# Side-chain edits in a minibinder against a 2'-5' RNA ligase

A histidine on a β-strand, with aromatic side chains and polar loops around it, marks the site studied here on the 2'-5' RNA ligase from Flavobacterium. The binder is a helical minibinder of 93 residues. All structures and binding outcomes are computational estimates, and none has been measured.

Target sequence: MPSQNRYFIALIPPQEICEQVTVFKKDIAINYNSRKALRVIPHITLKTPFHLDEKEHDLLMQWFHNLSFSINKFELGLNGFGCFNNSKAPVIYVQPEYSAQLLSVQQSIIKQFSQAFPNTQIQFHDNDYHPHMTIGYRDLTYPEFEKAWSVYKNKPYKVQFEVQGIYLLQHDSKQWNIIAQHLLQE

Starting binder sequence: GYRRFAEFLLRFIEALAARDPSLAEDAAEARRVLRRFDEDPREAIRALQKILQRSLVKRTGAPMDPELWNVIDERFYFGATDAQIREFAKRFD

In the starting model, binder Pro66 and Glu67, on helix 4, meet that histidine, target His132. Each candidate is made from and compared with the parent, the best design up to that point.

## p.Asn70Asp

The predicted effect of p.Asn70Asp on binding is a probable impairment. In the parent, Asn70 on helix 4 rests against target Pro49, whereas the candidate cannot be placed reliably on the target. Aspartate has nearly the same shape, so the cost may come from partly burying a charge. The parent is kept.

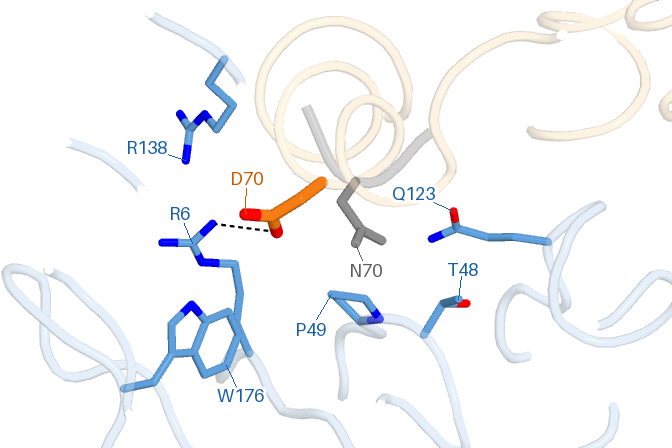
The p.Asn70Asp site, with the old side chain in gray, the new one in orange, and target residues including Arg6, Pro49, Gln123 and Arg138 in blue. Each close-up shows one of several predicted models, with close polar atoms joined by dashes; the text counts only contacts that most of the models share.

## p.Arg42Asn/p.Phe92Tyr

Predicted binding by the p.Arg42Asn/p.Phe92Tyr candidate trails that of the parent. Binder Arg42 on helix 3 lies against target Pro118, while binder Phe92 on helix 5 only grazes target Lys88. The candidate has no dependable pose. Asparagine may lack the reach of arginine, but the edits cannot be judged separately, and both are dropped.

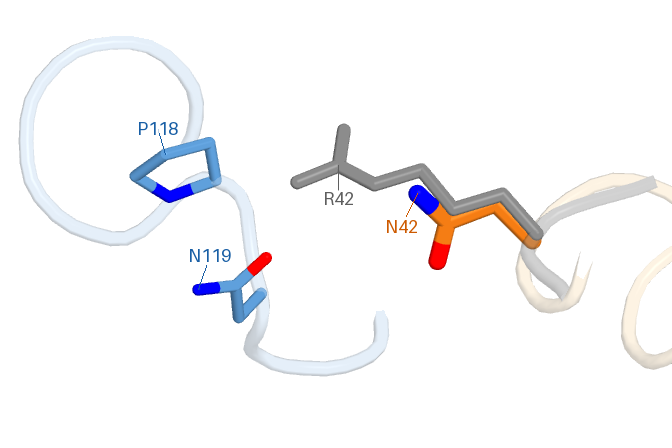
The p.Arg42Asn edit near target Pro118 and Asn119, with the candidate laid onto the parent's pose.

## p.Tyr2Leu

It would seem that p.Tyr2Leu leaves predicted affinity much higher. On binder helix 1, Tyr2 hydrogen-bonds to the backbone of target Pro118 and contacts target Asn119. Leucine instead settles against target Gln121, and the backbone of binder Pro66 gains a hydrogen bond to target Gln123. Trading a polar anchor for aliphatic packing may let the whole binder seat better. This candidate becomes the parent.

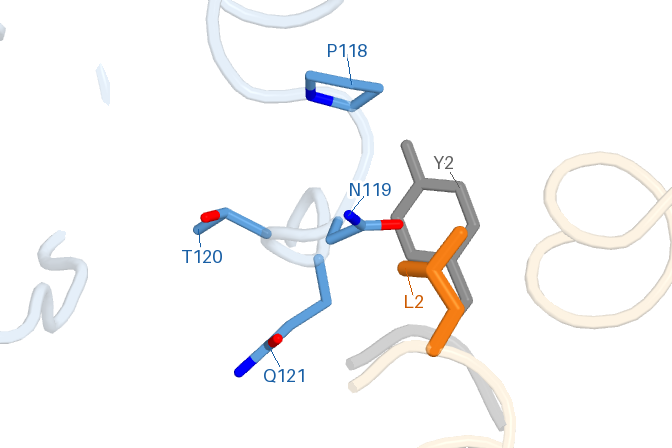
The p.Tyr2Leu edit beside target Pro118 to Gln121, with the old binder laid onto the new pose.

## p.Thr60Phe

The p.Thr60Phe candidate's affinity is estimated to be far lower than the parent's. Binder Thr60 on helix 3 makes only marginal contact with target Asn86, and phenylalanine yields no trustworthy placement. There may be too little room for a ring beside this target loop. Thr60 stays.

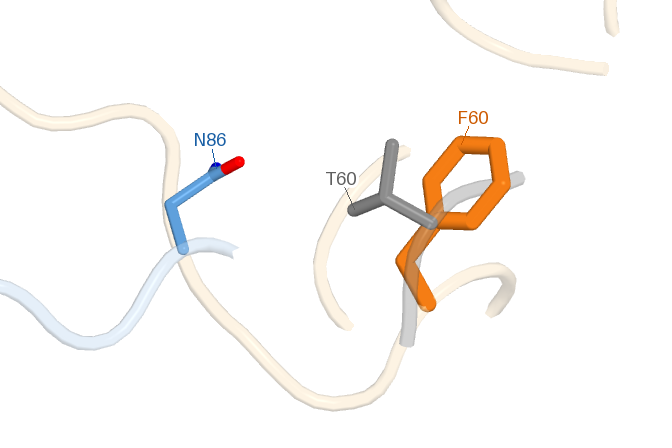
The p.Thr60Phe edit beside target Asn86.

## p.Leu2Asn

If we introduce p.Leu2Asn, what we expect is looser binding. Binder Leu2 contacts target Gln121, but asparagine returns to the pattern of tyrosine, bonding to the backbone of target Pro118 and leaning on target Asn119. The bond from binder Pro66 to target Gln123 disappears. Since a small polar residue behaves like a large one, size alone probably does not explain leucine's advantage. Leu2 stays.

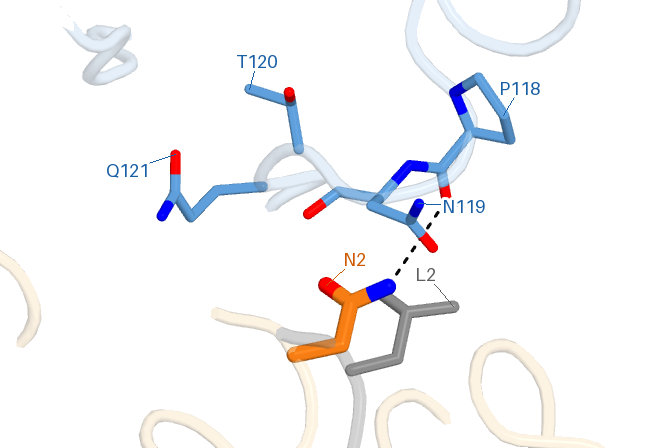
The p.Leu2Asn edit with target Pro118, Asn119, Thr120 and Gln121.

## p.Asp65Leu

With p.Asp65Leu, the binder is predicted to grip the target far worse. Asp65, in the binder loop before helix 4, sits against target Phe84, while leucine merely brushes target Asn86 and His125. Binder Met64 gains packing and binder Glu67 a salt bridge, but hydrogen bonds to target Gln123 and His132 are lost. A short polar residue may be needed to position the start of the helix. The edit is dropped.

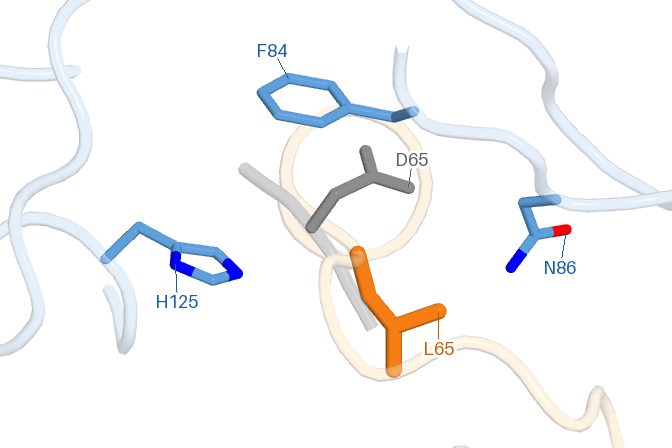
The p.Asp65Leu edit among target Phe84, Asn86 and His125.

## p.Met64Ala

The computed effect of p.Met64Ala is a probable improvement. Met64, in the same binder loop, scarcely reaches target His125, whereas Ala64 hydrogen-bonds to it through the backbone. Removing a long, little-used side chain may let the main chain approach more closely. This candidate becomes the parent.

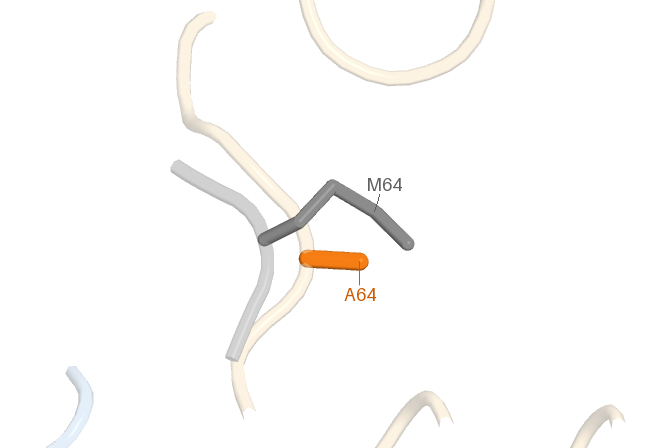
The p.Met64Ala edit, with no target residue close enough to be drawn.

## p.Phe5Tyr/p.Asp65Asn

Modelled binding by the p.Phe5Tyr/p.Asp65Asn candidate surpasses that of the parent. Either ring at position 5 of binder helix 1 contacts target Gln121. Binder Asn65 keeps the contact with target Phe84 and adds a hydrogen bond to the backbone of target Ala89, plausibly because an amide can donate where a carboxylate cannot.

Binder Pro63, Leu68 and Tyr77 gain contacts with target Asn86, Ala89 and Phe50, respectively, although binder Ala64 loses its backbone bond. Neither edit can be credited alone, and both pass into the new parent.

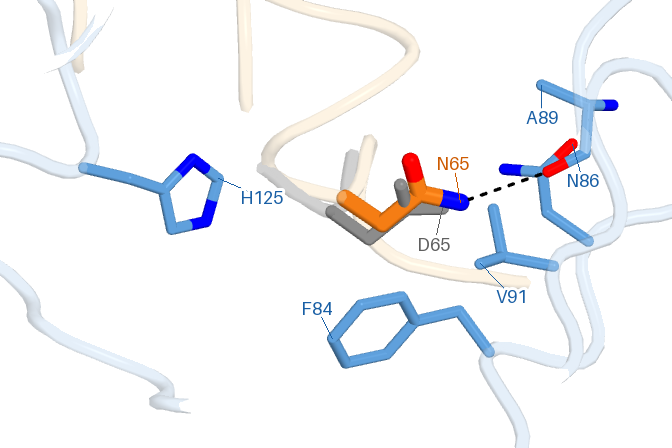
The p.Asp65Asn edit with target Phe84, Asn86, Ala89, Val91 and His125.

## p.Asp73Thr/p.Glu74Pro

It would seem that p.Asp73Thr/p.Glu74Pro leaves computed affinity much lower. On binder helix 4, Asp73 only skims target Gln123, but Glu74 forms salt bridges with target Arg6 and Arg138. No reliable complex emerges for the candidate. Proline removes that charge and may distort the helix, though threonine could also contribute. The parent is kept.

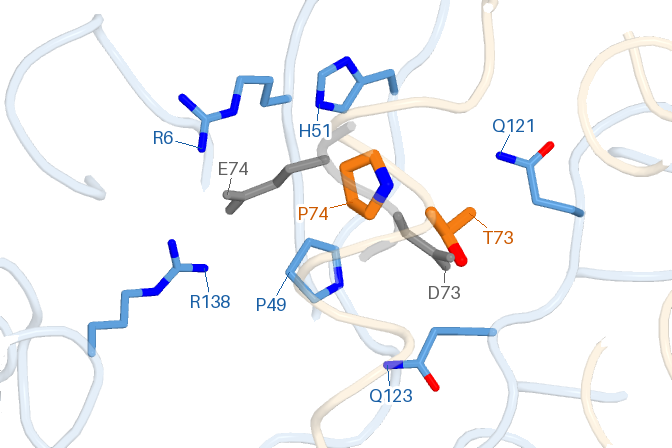
The p.Asp73Thr/p.Glu74Pro edits laid onto the parent's pose, near target Arg6, Gln123 and Arg138.

## p.Asn65Pro

The p.Asn65Pro candidate's affinity is estimated to be far below the parent's. Binder Asn65 engages target Phe84 and Ala89, while proline holds no stable contact. The binder shifts, losing interactions with target Pro118, Gln121 and Gln123. Proline is rigid and cannot donate a hydrogen bond, so it probably disturbs the turn into helix 4. Asn65 stays.

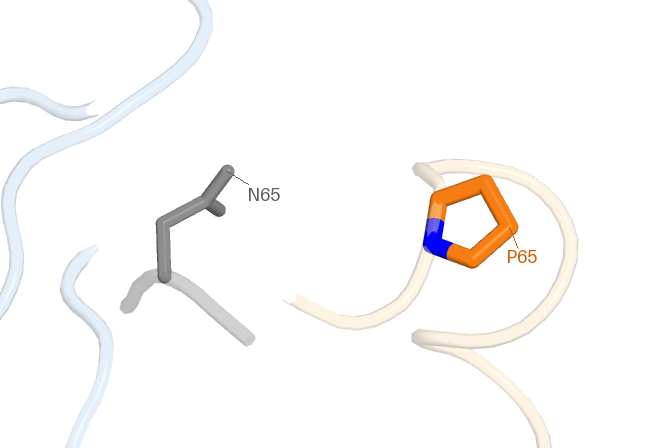
The p.Asn65Pro edit, with the old binder laid onto the new pose and no target residue near enough to draw.

## p.Leu2Tyr

If we introduce p.Leu2Tyr, the prediction is looser binding. Binder Leu2 now lies along target Asn119, Thr120 and Gln121. Tyrosine keeps the Gln121 contact and bonds to the target backbone at Pro118 and Thr120. Despite further gains on helix 3, binder Pro63 and Pro66 lose their backbone bonds to target Asn86 and Gln123. Again, a polar anchor here appears to compromise the fit elsewhere. Leu2 stays.

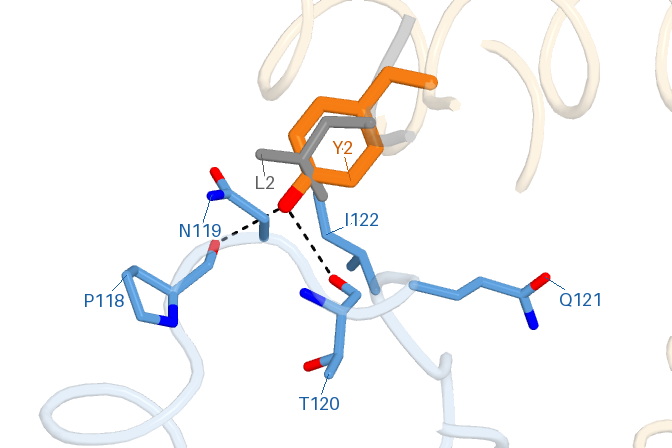
The p.Leu2Tyr edit beside target Pro118 to Ile122.

## p.Gln49Arg

With p.Gln49Arg, the modelled grip on the target is much worse. Gln49 on binder helix 3 bonds to the backbone of target Ile122 and rests on target Phe124. Arginine retains that packing but bonds to target Gln123 and His125 instead, while binder Gln53 loses target Phe124 and binder Leu2 loses target Gln121. The longer side chain may push the surfaces out of register. The edit is dropped.

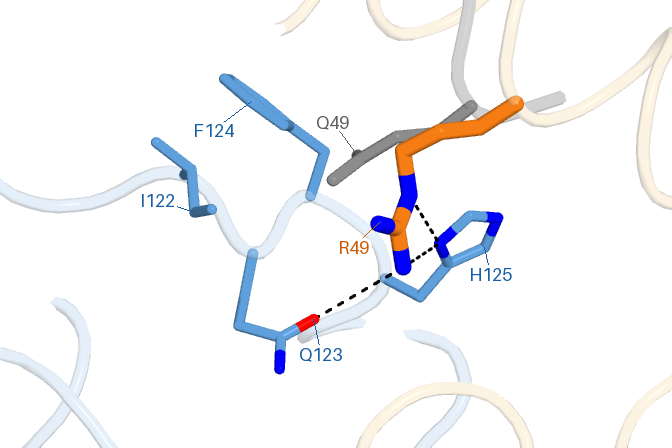
The p.Gln49Arg edit with target Ile122, Gln123, Phe124 and His125.

## p.Gln49Trp/p.Tyr77Leu

The predicted effect of p.Gln49Trp/p.Tyr77Leu is a probable impairment, and a large one. Binder Trp49 spreads over target Ile122 to Phe124 without glutamine's bond to the backbone. On binder helix 4, Leu77 keeps target Phe50 and His51 and adds Pro49, but gives up tyrosine's packing and hydrogen bond with target Gln121. Hydrophobic contact seems a poor substitute for these polar links, though either edit could dominate. Neither is kept.

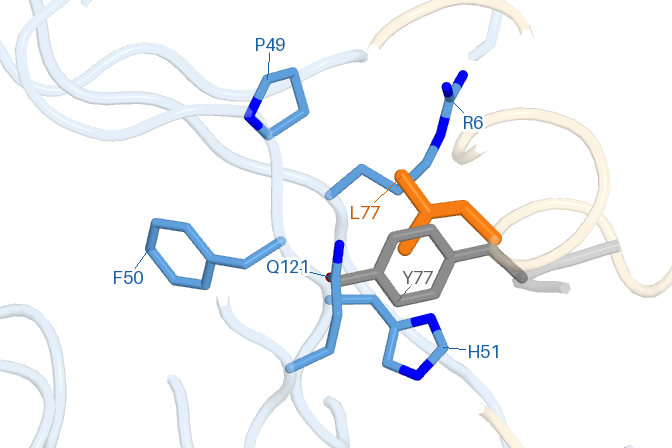
The p.Tyr77Leu edit with target Arg6, Pro49, Phe50, His51 and Gln121.

## p.Glu74Ile

Computed binding by the p.Glu74Ile candidate falls far behind that of the parent. Isoleucine cannot replace the salt bridges from binder Glu74 to target Arg6 and Arg138, and the candidate's placement is uncertain. Because this loss arises without a proline or a second edit, the acidic side chain itself probably matters. Glu74 stays.

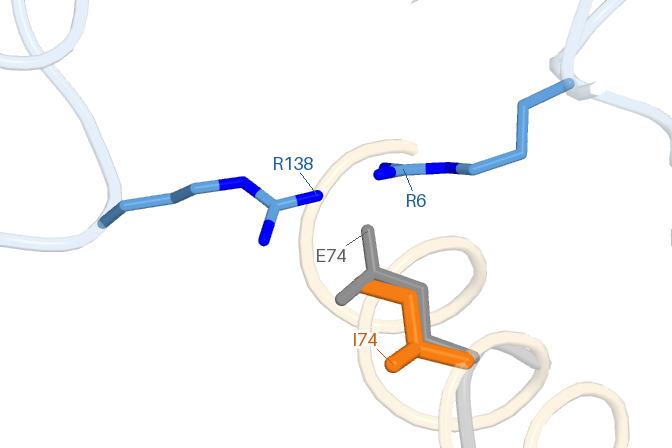
The p.Glu74Ile edit laid onto the parent's pose, beside target Arg6 and Arg138.

## p.Glu67Leu/p.Asn70Leu

It would seem that p.Glu67Leu/p.Asn70Leu leaves predicted affinity lower. On binder helix 4, Leu67 keeps target Val91 and Tyr137 and adds Ala89 and Arg138, but lacks glutamate's hydrogen bond to target His132. Binder Leu70 still meets target Pro49 but lacks asparagine's bond to target Gln123. The leucines appear to fill the space without satisfying the target's polar groups. Their separate costs are unknown, and the parent is kept.

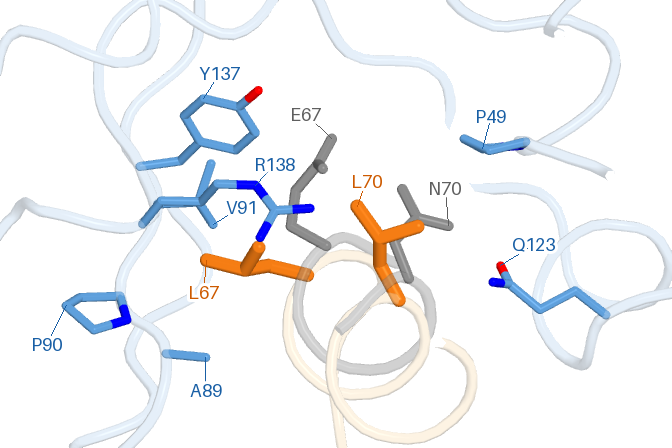
The p.Glu67Leu/p.Asn70Leu edits with target residues including Pro49, Val91, Gln123 and Tyr137.

## p.Leu68Arg

The p.Leu68Arg candidate's affinity is estimated to be much lower than the parent's. Leu68 on binder helix 4 makes a nonpolar contact with target Ala89, and with arginine no convincing pose is found. A long cation may fit poorly against alanine, especially with target Lys88 next to it. Leu68 stays.

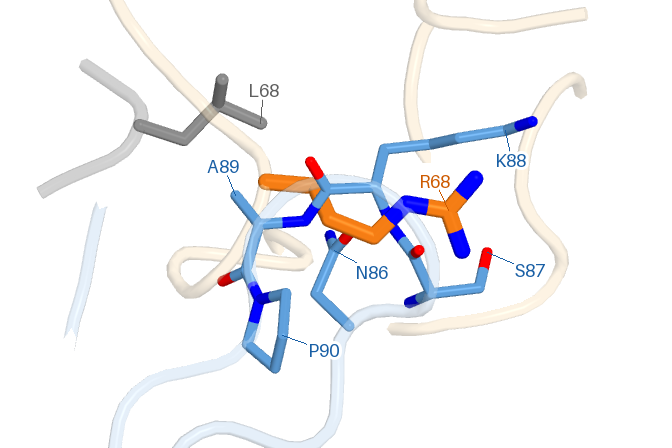
The p.Leu68Arg edit laid onto the parent's pose, beside target Asn86 to Pro90.

## p.Asn65Phe/p.Tyr77Ile

If we introduce p.Asn65Phe/p.Tyr77Ile, we expect looser binding. Binder Phe65 contacts target Phe84 and Asn86 but forfeits the bond to target Ala89. Binder Ile77 retains target His51 without reaching Phe50 or Gln121. Hydrogen bonds from helix 4 to target Gln123 and His132 also vanish, suggesting that one or both edits unsettle that helix. Neither is kept.

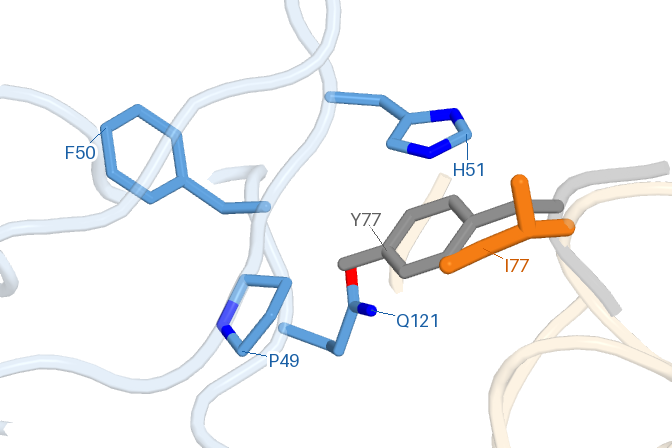
The p.Tyr77Ile edit with target Pro49, Phe50, His51 and Gln121.

## p.Lys50Gln/p.Asn70Leu

With p.Lys50Gln/p.Asn70Leu, the binder is predicted to grip the target worse. Position 50 on binder helix 3 hardly meets target Phe124 as either residue. Binder Leu70 again keeps target Pro49 and loses the bond to target Gln123. Binder Pro66 and Trp69 also let go of that glutamine, although binder Asp73 moves against it. The recurring pattern points to p.Asn70Leu, but no candidate isolates it. The parent is kept.

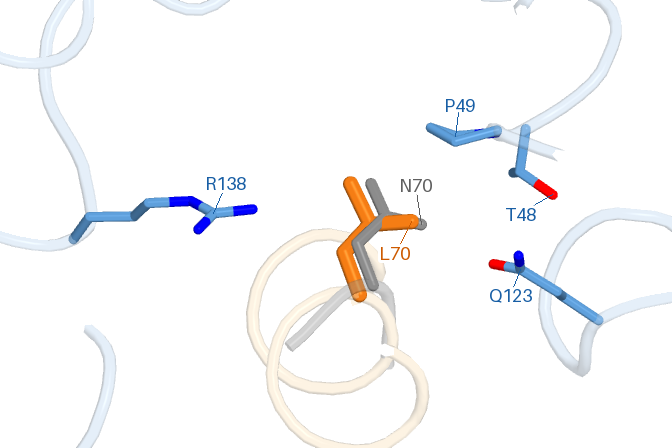
The p.Asn70Leu edit with target Thr48, Pro49, Gln123 and Arg138.

## p.Tyr2Leu/p.Phe5Tyr/p.Met64Ala/p.Asp65Asn

The best design overall carries these four edits. Its predicted binding is far better than that of the starting binder, and its interface is modelled with confidence.

Final binder sequence: GLRRYAEFLLRFIEALAARDPSLAEDAAEARRVLRRFDEDPREAIRALQKILQRSLVKRTGAPANPELWNVIDERFYFGATDAQIREFAKRFD

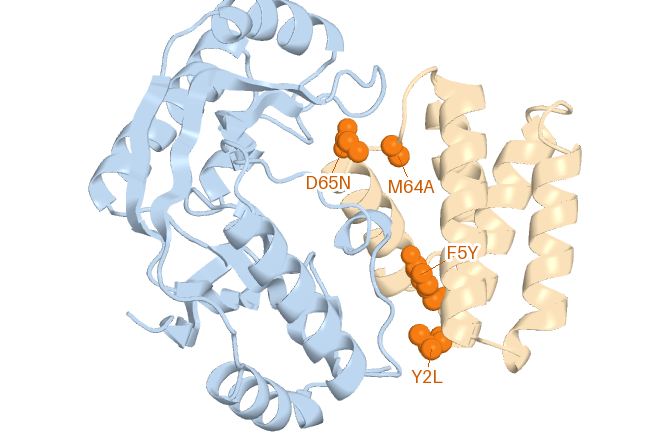
The whole final complex, with the target in pale blue, the binder in pale orange and the side chains that differ from the start as orange spheres.

The predictions favor an interface carried by binder helix 4. They call for an acid at position 74 facing target Arg6 and Arg138, a neutral amide at 70 by target Pro49 and Gln123, and a nonpolar residue at 68 against target Ala89. Binder Glu67 and Tyr77 combine packing with hydrogen bonds to target His132 and Gln121, respectively, although their support comes only from paired edits. Binder Pro66 and Trp69, never edited, cover target Gln123 and His125.

Around that helix, the favored binder has leucine at position 2, glutamine at 49, compact residues at 60 and 64, and a short polar residue at 65. The predictions argue against hydrogen-bonding side chains at 2, bulk at 49 or 60, leucine or proline at 65, arginine at 68, aspartate at 70 and loss of the charge at 74. They also favor preserving the backbone bond from binder Pro66 to target Gln123, which many lower-ranked candidates lose even as they gain contacts elsewhere.